# Reshaping a nanobody against an archaeal TusA family sulfurtransferase

The nanobody covered a surface of this archaeal TusA family sulfurtransferase where a helix lay beside a β-strand. Nonpolar side chains lined the seam between them, while the strand's edge and a connecting loop offered backbone groups for hydrogen bonds.

Target sequence: MSSNEVSTKVTHHLDVLGFYCPVPLHEMKKGLEQLKSGDVMQVIADDPETLHDIPMYLGRTDHILHDLINSSGEFTFIIEVSK

Starting nanobody: QVQLVESGGGPVEAGGSLRLSCAASGRTFDNYNMAWFRQAPGKEREFLSVLWASVDVASIADSVKGRFTMSRDPAKITVYLQMNGLKPEDTAVYYCAARERGRGIRLFKNYSFDDWGQGTQVTVSS

All structures and outcomes here were computed, so statements about binding describe predicted interface quality and were never tested by experiment. Numbering runs sequentially along each chain and follows no antibody scheme.

At the start, the binder's CDR2 laid W52, V55 and V57 across a patch that included target L51, P55, L65 and L68. In CDR3, L107 and F108 rested on the target helix, while R101, I105 and R106 engaged the strand and loop. Each step made one or two swaps in the parent sequence, meaning the best design up to that point.

## CDR3 against the target helix

Step 1, R103->N/F108->V, was predicted to be severely damaging. Binder F108 had lain against target M56, G59 and R60, whereas R103 had only grazed target L65 and H66. The variant could not be placed on the target with confidence.

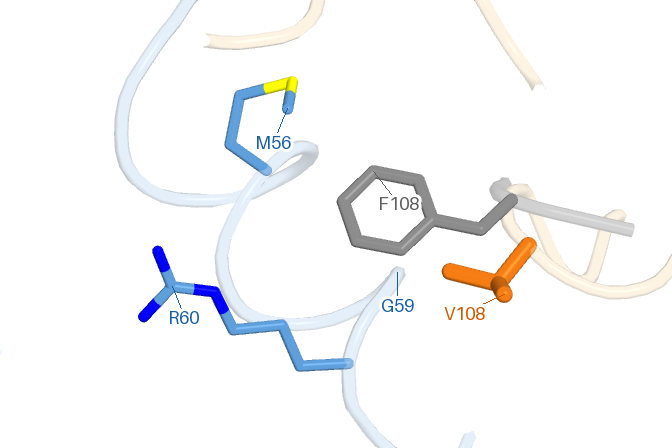
F108->V beside target M56, G59 and R60, with the old side chain in gray, the new one in orange and target residues in blue. These views use one predicted model apiece and draw its polar contacts as dashes; the text follows the consensus of the predictions, so the two can differ.

Step 2 made F108->V alone, and computed binding again went down sharply. No reliable pose emerged, so this swap was sufficient without the change at 103. A short, β-branched valine was probably a poor substitute for a flat ring lying across the helix at target G59.

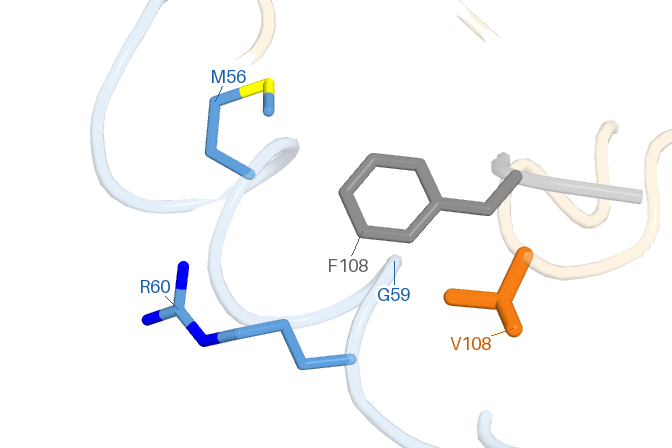
F108->V, laid onto the earlier design's pose, near target M56, G59 and R60.

In step 3, L107->I was predicted to strengthen binding. Leucine had touched target P55; isoleucine kept that contact and also reached target L65. Moving the branch point apparently let a side chain of the same size bridge helix and strand. This variant became the parent sequence.

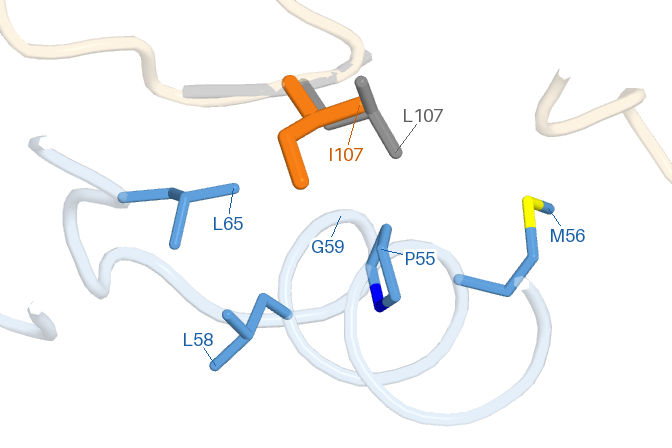
L107->I among target P55, M56, L58, G59 and L65.

With I107->L/F108->G in step 4, predicted binding was weaker. The restored leucine traded target L65 for G59, and glycine kept none of the ring's contacts. The complex still had a defined pose, unlike with valine at 108, so lost bulk alone seemed not to explain the valine result.

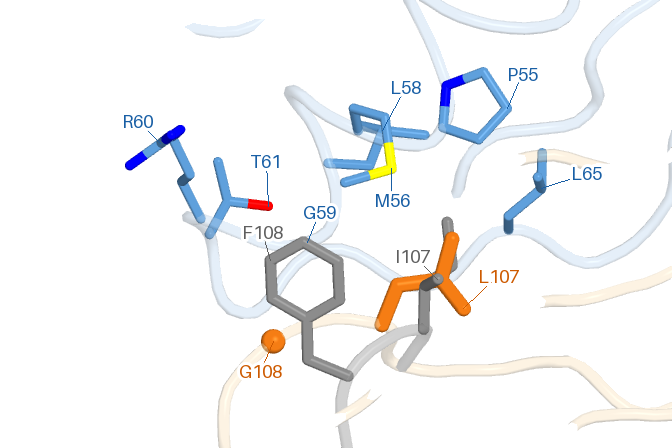
I107->L/F108->G with target residues including P55, M56, G59, R60 and L65.

## The strand edge and its surroundings

Step 5, S54->I/R101->H, was predicted to weaken binding greatly. Binder S54 had hydrogen-bonded to the backbone of target L68, and R101 had formed a salt bridge with target D67. Isoleucine has no hydroxyl, and histidine is shorter than arginine and mostly neutral. Either loss might explain why no dependable pose was found.

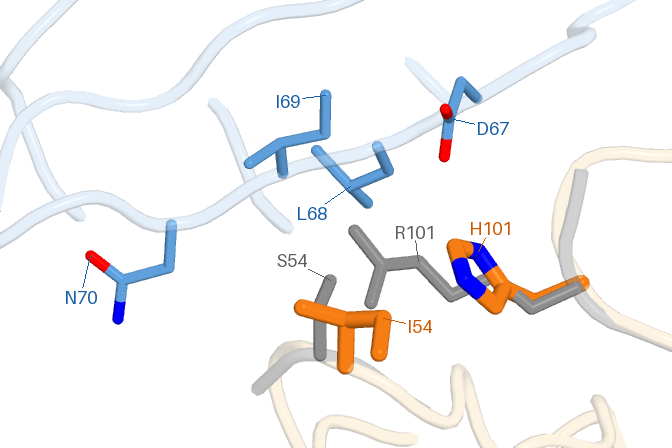
S54->I/R101->H beside target D67, L68, I69 and N70.

A58->V, in step 6, was predicted to be tolerated, with no clear gain. Both side chains merely brushed target H52, suggesting that the extra carbons had little to rest on. Elsewhere, binder V55 gained target L68 and F108 lost target R60. The parent sequence kept alanine.

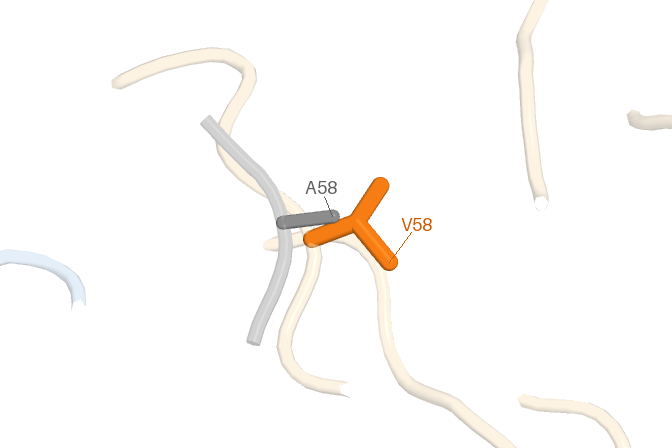
A58->V, with no target residue close enough to be drawn.

Step 7 introduced I105->Y, and computed binding went down steeply. The main-chain hydrogen bond to target L65 survived. Binder I107 gained target L58 and G59, while F108 exchanged target R60 for P55. These shifts hinted that the loop had resettled, but they did not account for so large a drop.

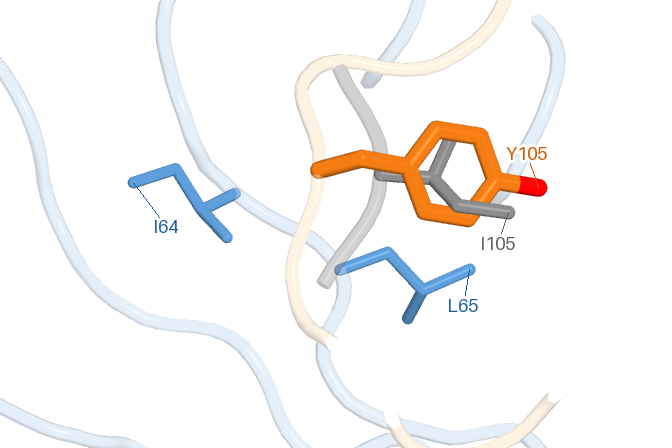
I105->Y next to target I64 and L65.

In step 8, G104->T was predicted to be highly damaging. The glycine had only skimmed target I64, L65 and H66, yet the variant had no convincing pose. Glycine fits tight spaces and adopts backbone angles that threonine resists, and either property may have mattered here.

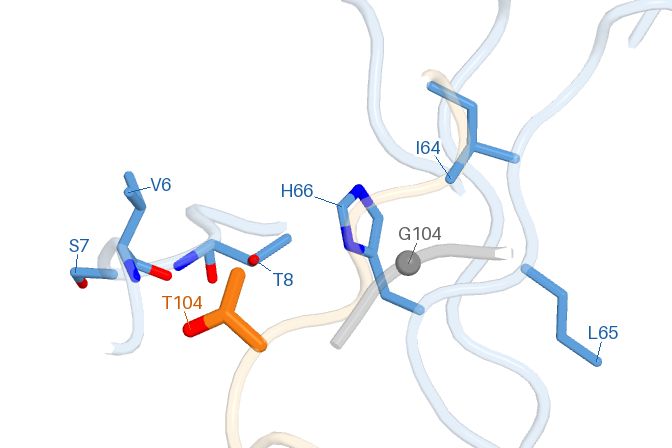
G104->T, laid onto the earlier design's pose, near target V6, S7, T8, I64, L65 and H66.

## CDR2 and CDR3 across the nonpolar seam

Step 9, R27->L/W52->I, left predicted binding about unchanged. Binder position 27, in CDR1, made no lasting contact in either form. Isoleucine at 52 kept target L65 and L68 but lost P55, and binder V55 moved from target N70 to L68. A smaller nonpolar residue seemed adequate at 52, though neither swap was carried forward.

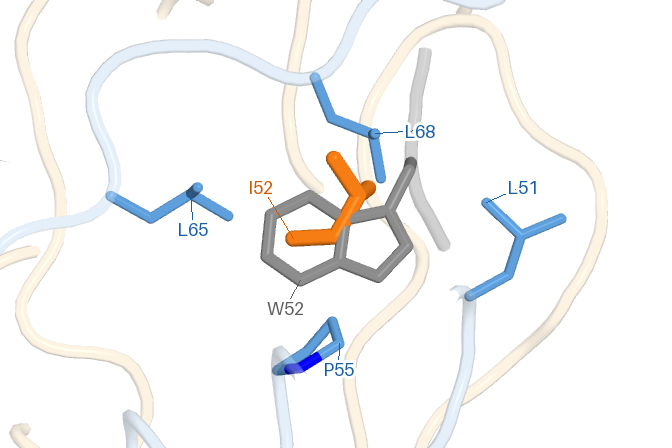
W52->I facing target L51, P55, L65 and L68.

After S54->D/V55->T in step 10, predicted binding was much weaker. Aspartate lost the serine's hydrogen bond to the target L68 backbone. Threonine touched target L68 and N70 but gave up L51 and F75, while binder K65 gained contact with target H52. Added polarity probably suited this oily patch poorly, although the two swaps could not be judged separately.

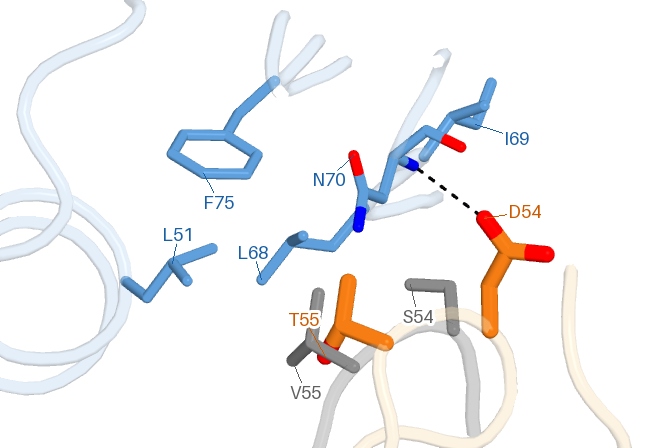
S54->D/V55->T with target L51, L68, I69, N70 and F75.

Step 11, S54->D/R106->G, sent computed binding far down. Binder R106 had leaned on target I64 and hydrogen-bonded to target S82 and the backbone of target D62. With that side chain and the S54 hydroxyl both gone, the nanobody's placement became uncertain. Two polar anchors had plausibly been lost at once.

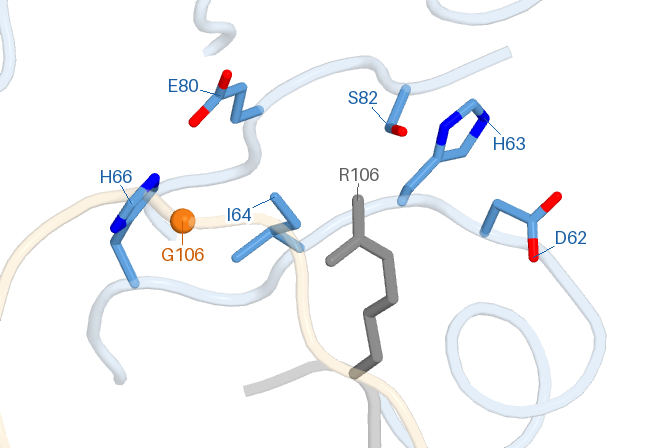
R106->G, laid onto the earlier design's pose, near target D62, H63, I64, H66, E80 and S82.

In step 12, S59->W/R101->L was predicted to be very damaging. Binder S59 had sat at the fringe of target L51, P55 and M56, where tryptophan may have been too bulky. Leucine at 101 could not keep the salt bridge to target D67. No trustworthy pose remained to distinguish these explanations.

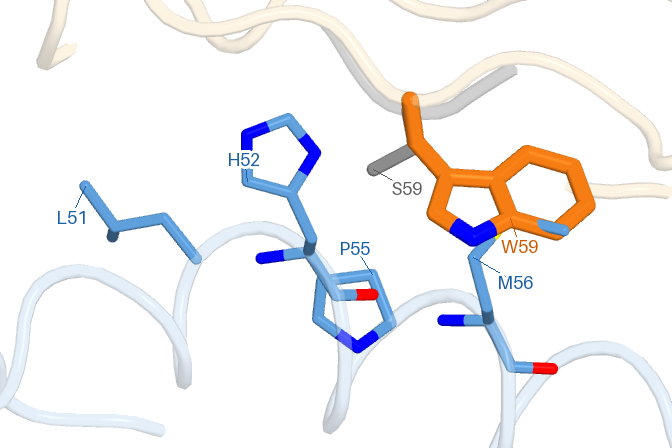
S59->W, laid onto the earlier design's pose, near target L51, H52, P55 and M56.

Step 13 tried S59->I/I107->F, and predicted binding was far weaker. Isoleucine at 59 settled against target P55 and M56, but phenylalanine at 107 traded target L65 for G59. Binder V55 also lost target N70, and F108 lost target R60. The larger side chains may have made local contacts at the expense of the wider fit.

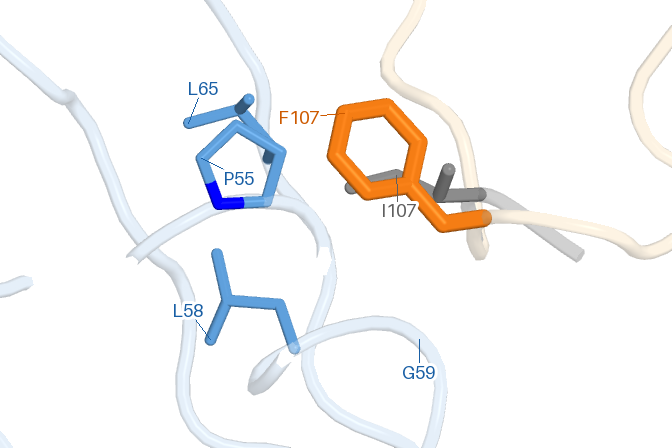
I107->F among target P55, L58, G59 and L65.

## CDR3 around the connecting loop

R106->H/F113->Y, in step 14, was predicted to be advantageous. Histidine kept the hydrogen bond to the target D62 backbone and the contact with target I64, added packing against target D62, and lost the bond to target S82. Binder position 113 had no stable contact before or after.

Elsewhere, binder S59 bonded to the target L51 backbone, K65 met target H52, and I105 packed against target L65. The gain may have come from this broader tightening, and neither swap could be credited alone. Both entered the parent sequence.

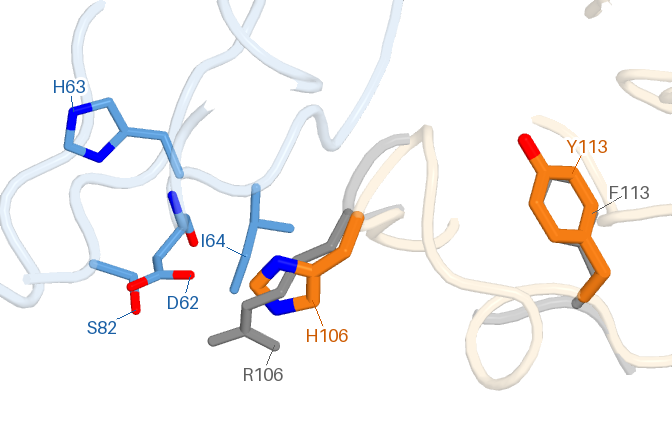
R106->H/F113->Y, shown with target D62, H63, I64 and S82.

Step 15 repeated I105->Y in the new parent sequence, and computed binding once more fell heavily. Tyrosine preserved the backbone bond to target L65 but lost isoleucine's packing there. That packing had been absent from the parent sequence in step 7, so a poor fit of the large ring was a likelier common cause.

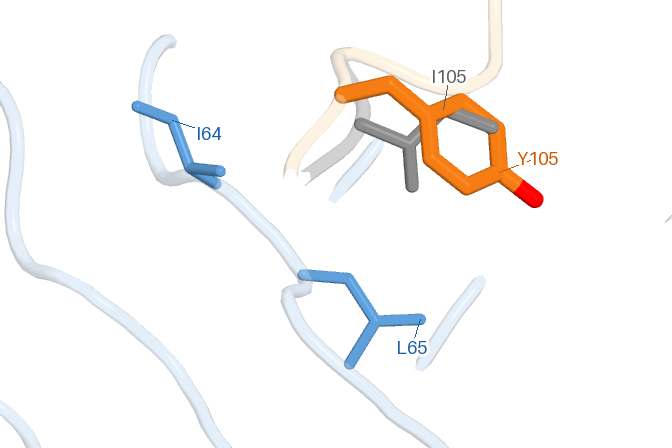
I105->Y alongside target I64 and L65.

Step 16, G104->S/F108->H, was predicted to weaken binding markedly. It added a side chain close to the target strand and put a smaller, polar ring where F108 had covered target M56, G59 and R60. No credible pose resulted. Both positions had been sensitive to single swaps, so either could have contributed.

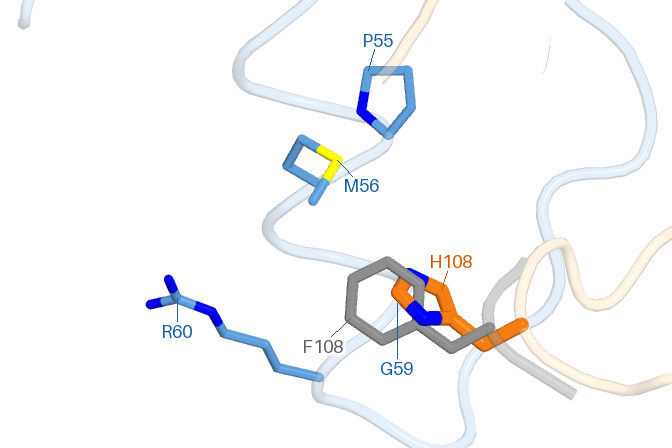
F108->H near target P55, M56, G59 and R60.

With G102->N/I107->M in step 17, predicted binding was a great deal weaker. Glycine had lightly touched target H66 and D67, and asparagine grazed only H66. Methionine held target P55 but exchanged L65 for M56, and binder V55 lost target F75. Like leucine and phenylalanine, methionine did not bridge to the strand, though losing the glycine may also have mattered.

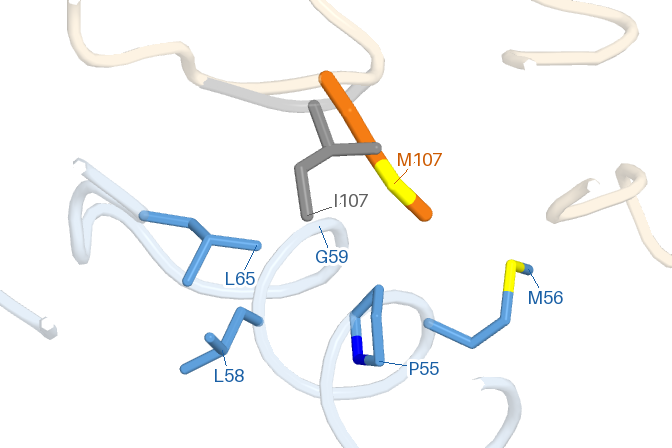
I107->M among target P55, M56, L58, G59 and L65.

## CDR2 beside target H52

In step 18, S59->D/H106->R made computed binding go up. Aspartate replaced the serine's bond to the target L51 backbone with one to target H52 and stayed against target M56, while binder K65 lost its packing on H52. The returning arginine recovered target S82 and retained the contacts with target D62 and I64.

A carboxylate is a natural partner for histidine, but either new hydrogen bond could have supplied the gain. Both swaps were carried forward.

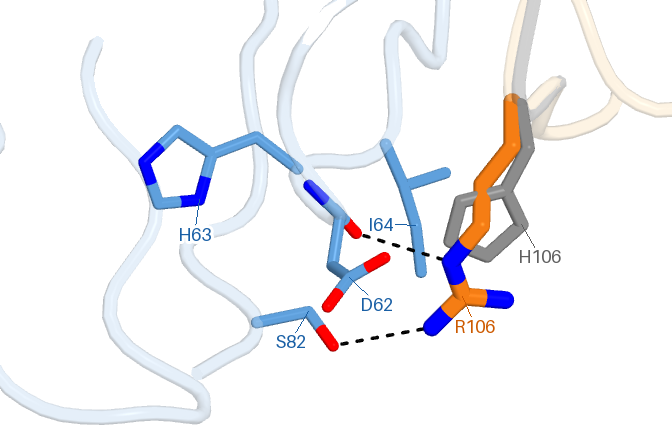
H106->R beside target D62, H63, I64 and S82.

Step 19, D59->G, was predicted to be tolerated, with essentially no change. Glycine made only glancing contact with target H52 and M56. However, the backbone of binder I60 now bonded to target H52, binder F47 reached target M56, and R101 bonded to the target L68 backbone. These contacts may have compensated for the aspartate, which stayed in the parent sequence.

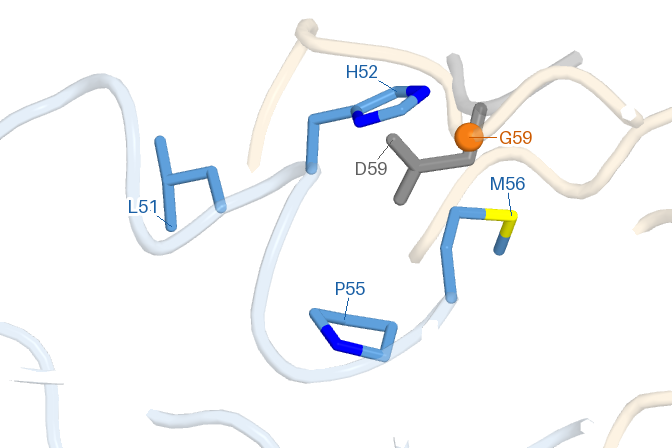
Binder D59->G near target L51, H52, P55 and M56.

## The whole interface

The best design overall came from step 18. It differed from the start by S59->D/L107->I/F113->Y, and its predicted binding was far stronger.

Final nanobody: QVQLVESGGGPVEAGGSLRLSCAASGRTFDNYNMAWFRQAPGKEREFLSVLWASVDVADIADSVKGRFTMSRDPAKITVYLQMNGLKPEDTAVYYCAARERGRGIRIFKNYSYDDWGQGTQVTVSS

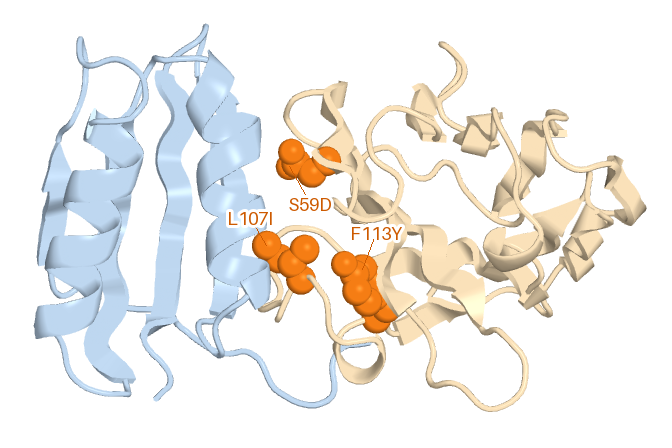
The final complex, with the target in pale blue, the binder in pale orange and the side chains that differ from the start as orange spheres.

On the target helix, the predictions favored a closely fitted nonpolar pair from CDR3: isoleucine at 107, spanning target P55 and L65, and phenylalanine at 108, covering target M56, G59 and R60. L107->I was the only swap predicted to help when made alone. Along the strand, they favored glycine at binder 104 and isoleucine at 105, whose backbone paired with target L65.

Around this core, the favored designs kept polar anchors on the binder: a small hydroxyl at 54 for the target L68 backbone, arginine at 101 for target D67, and arginine or histidine at 106 for the target D62 backbone. They also kept nonpolar V55 against target L51 and F75. The evidence for all four came from paired swaps.

There was more freedom at binder 52, which accepted tryptophan or isoleucine, at 58, which accepted alanine or valine, and at 59, where serine, aspartate and glycine all served. The contribution of binder Y113 remained unresolved. The predictions argued against valine at 108, threonine at 104 and tyrosine at 105. Less directly, they also disfavored bulky residues at 59, aspartate at 54 and the removal of the polar anchors.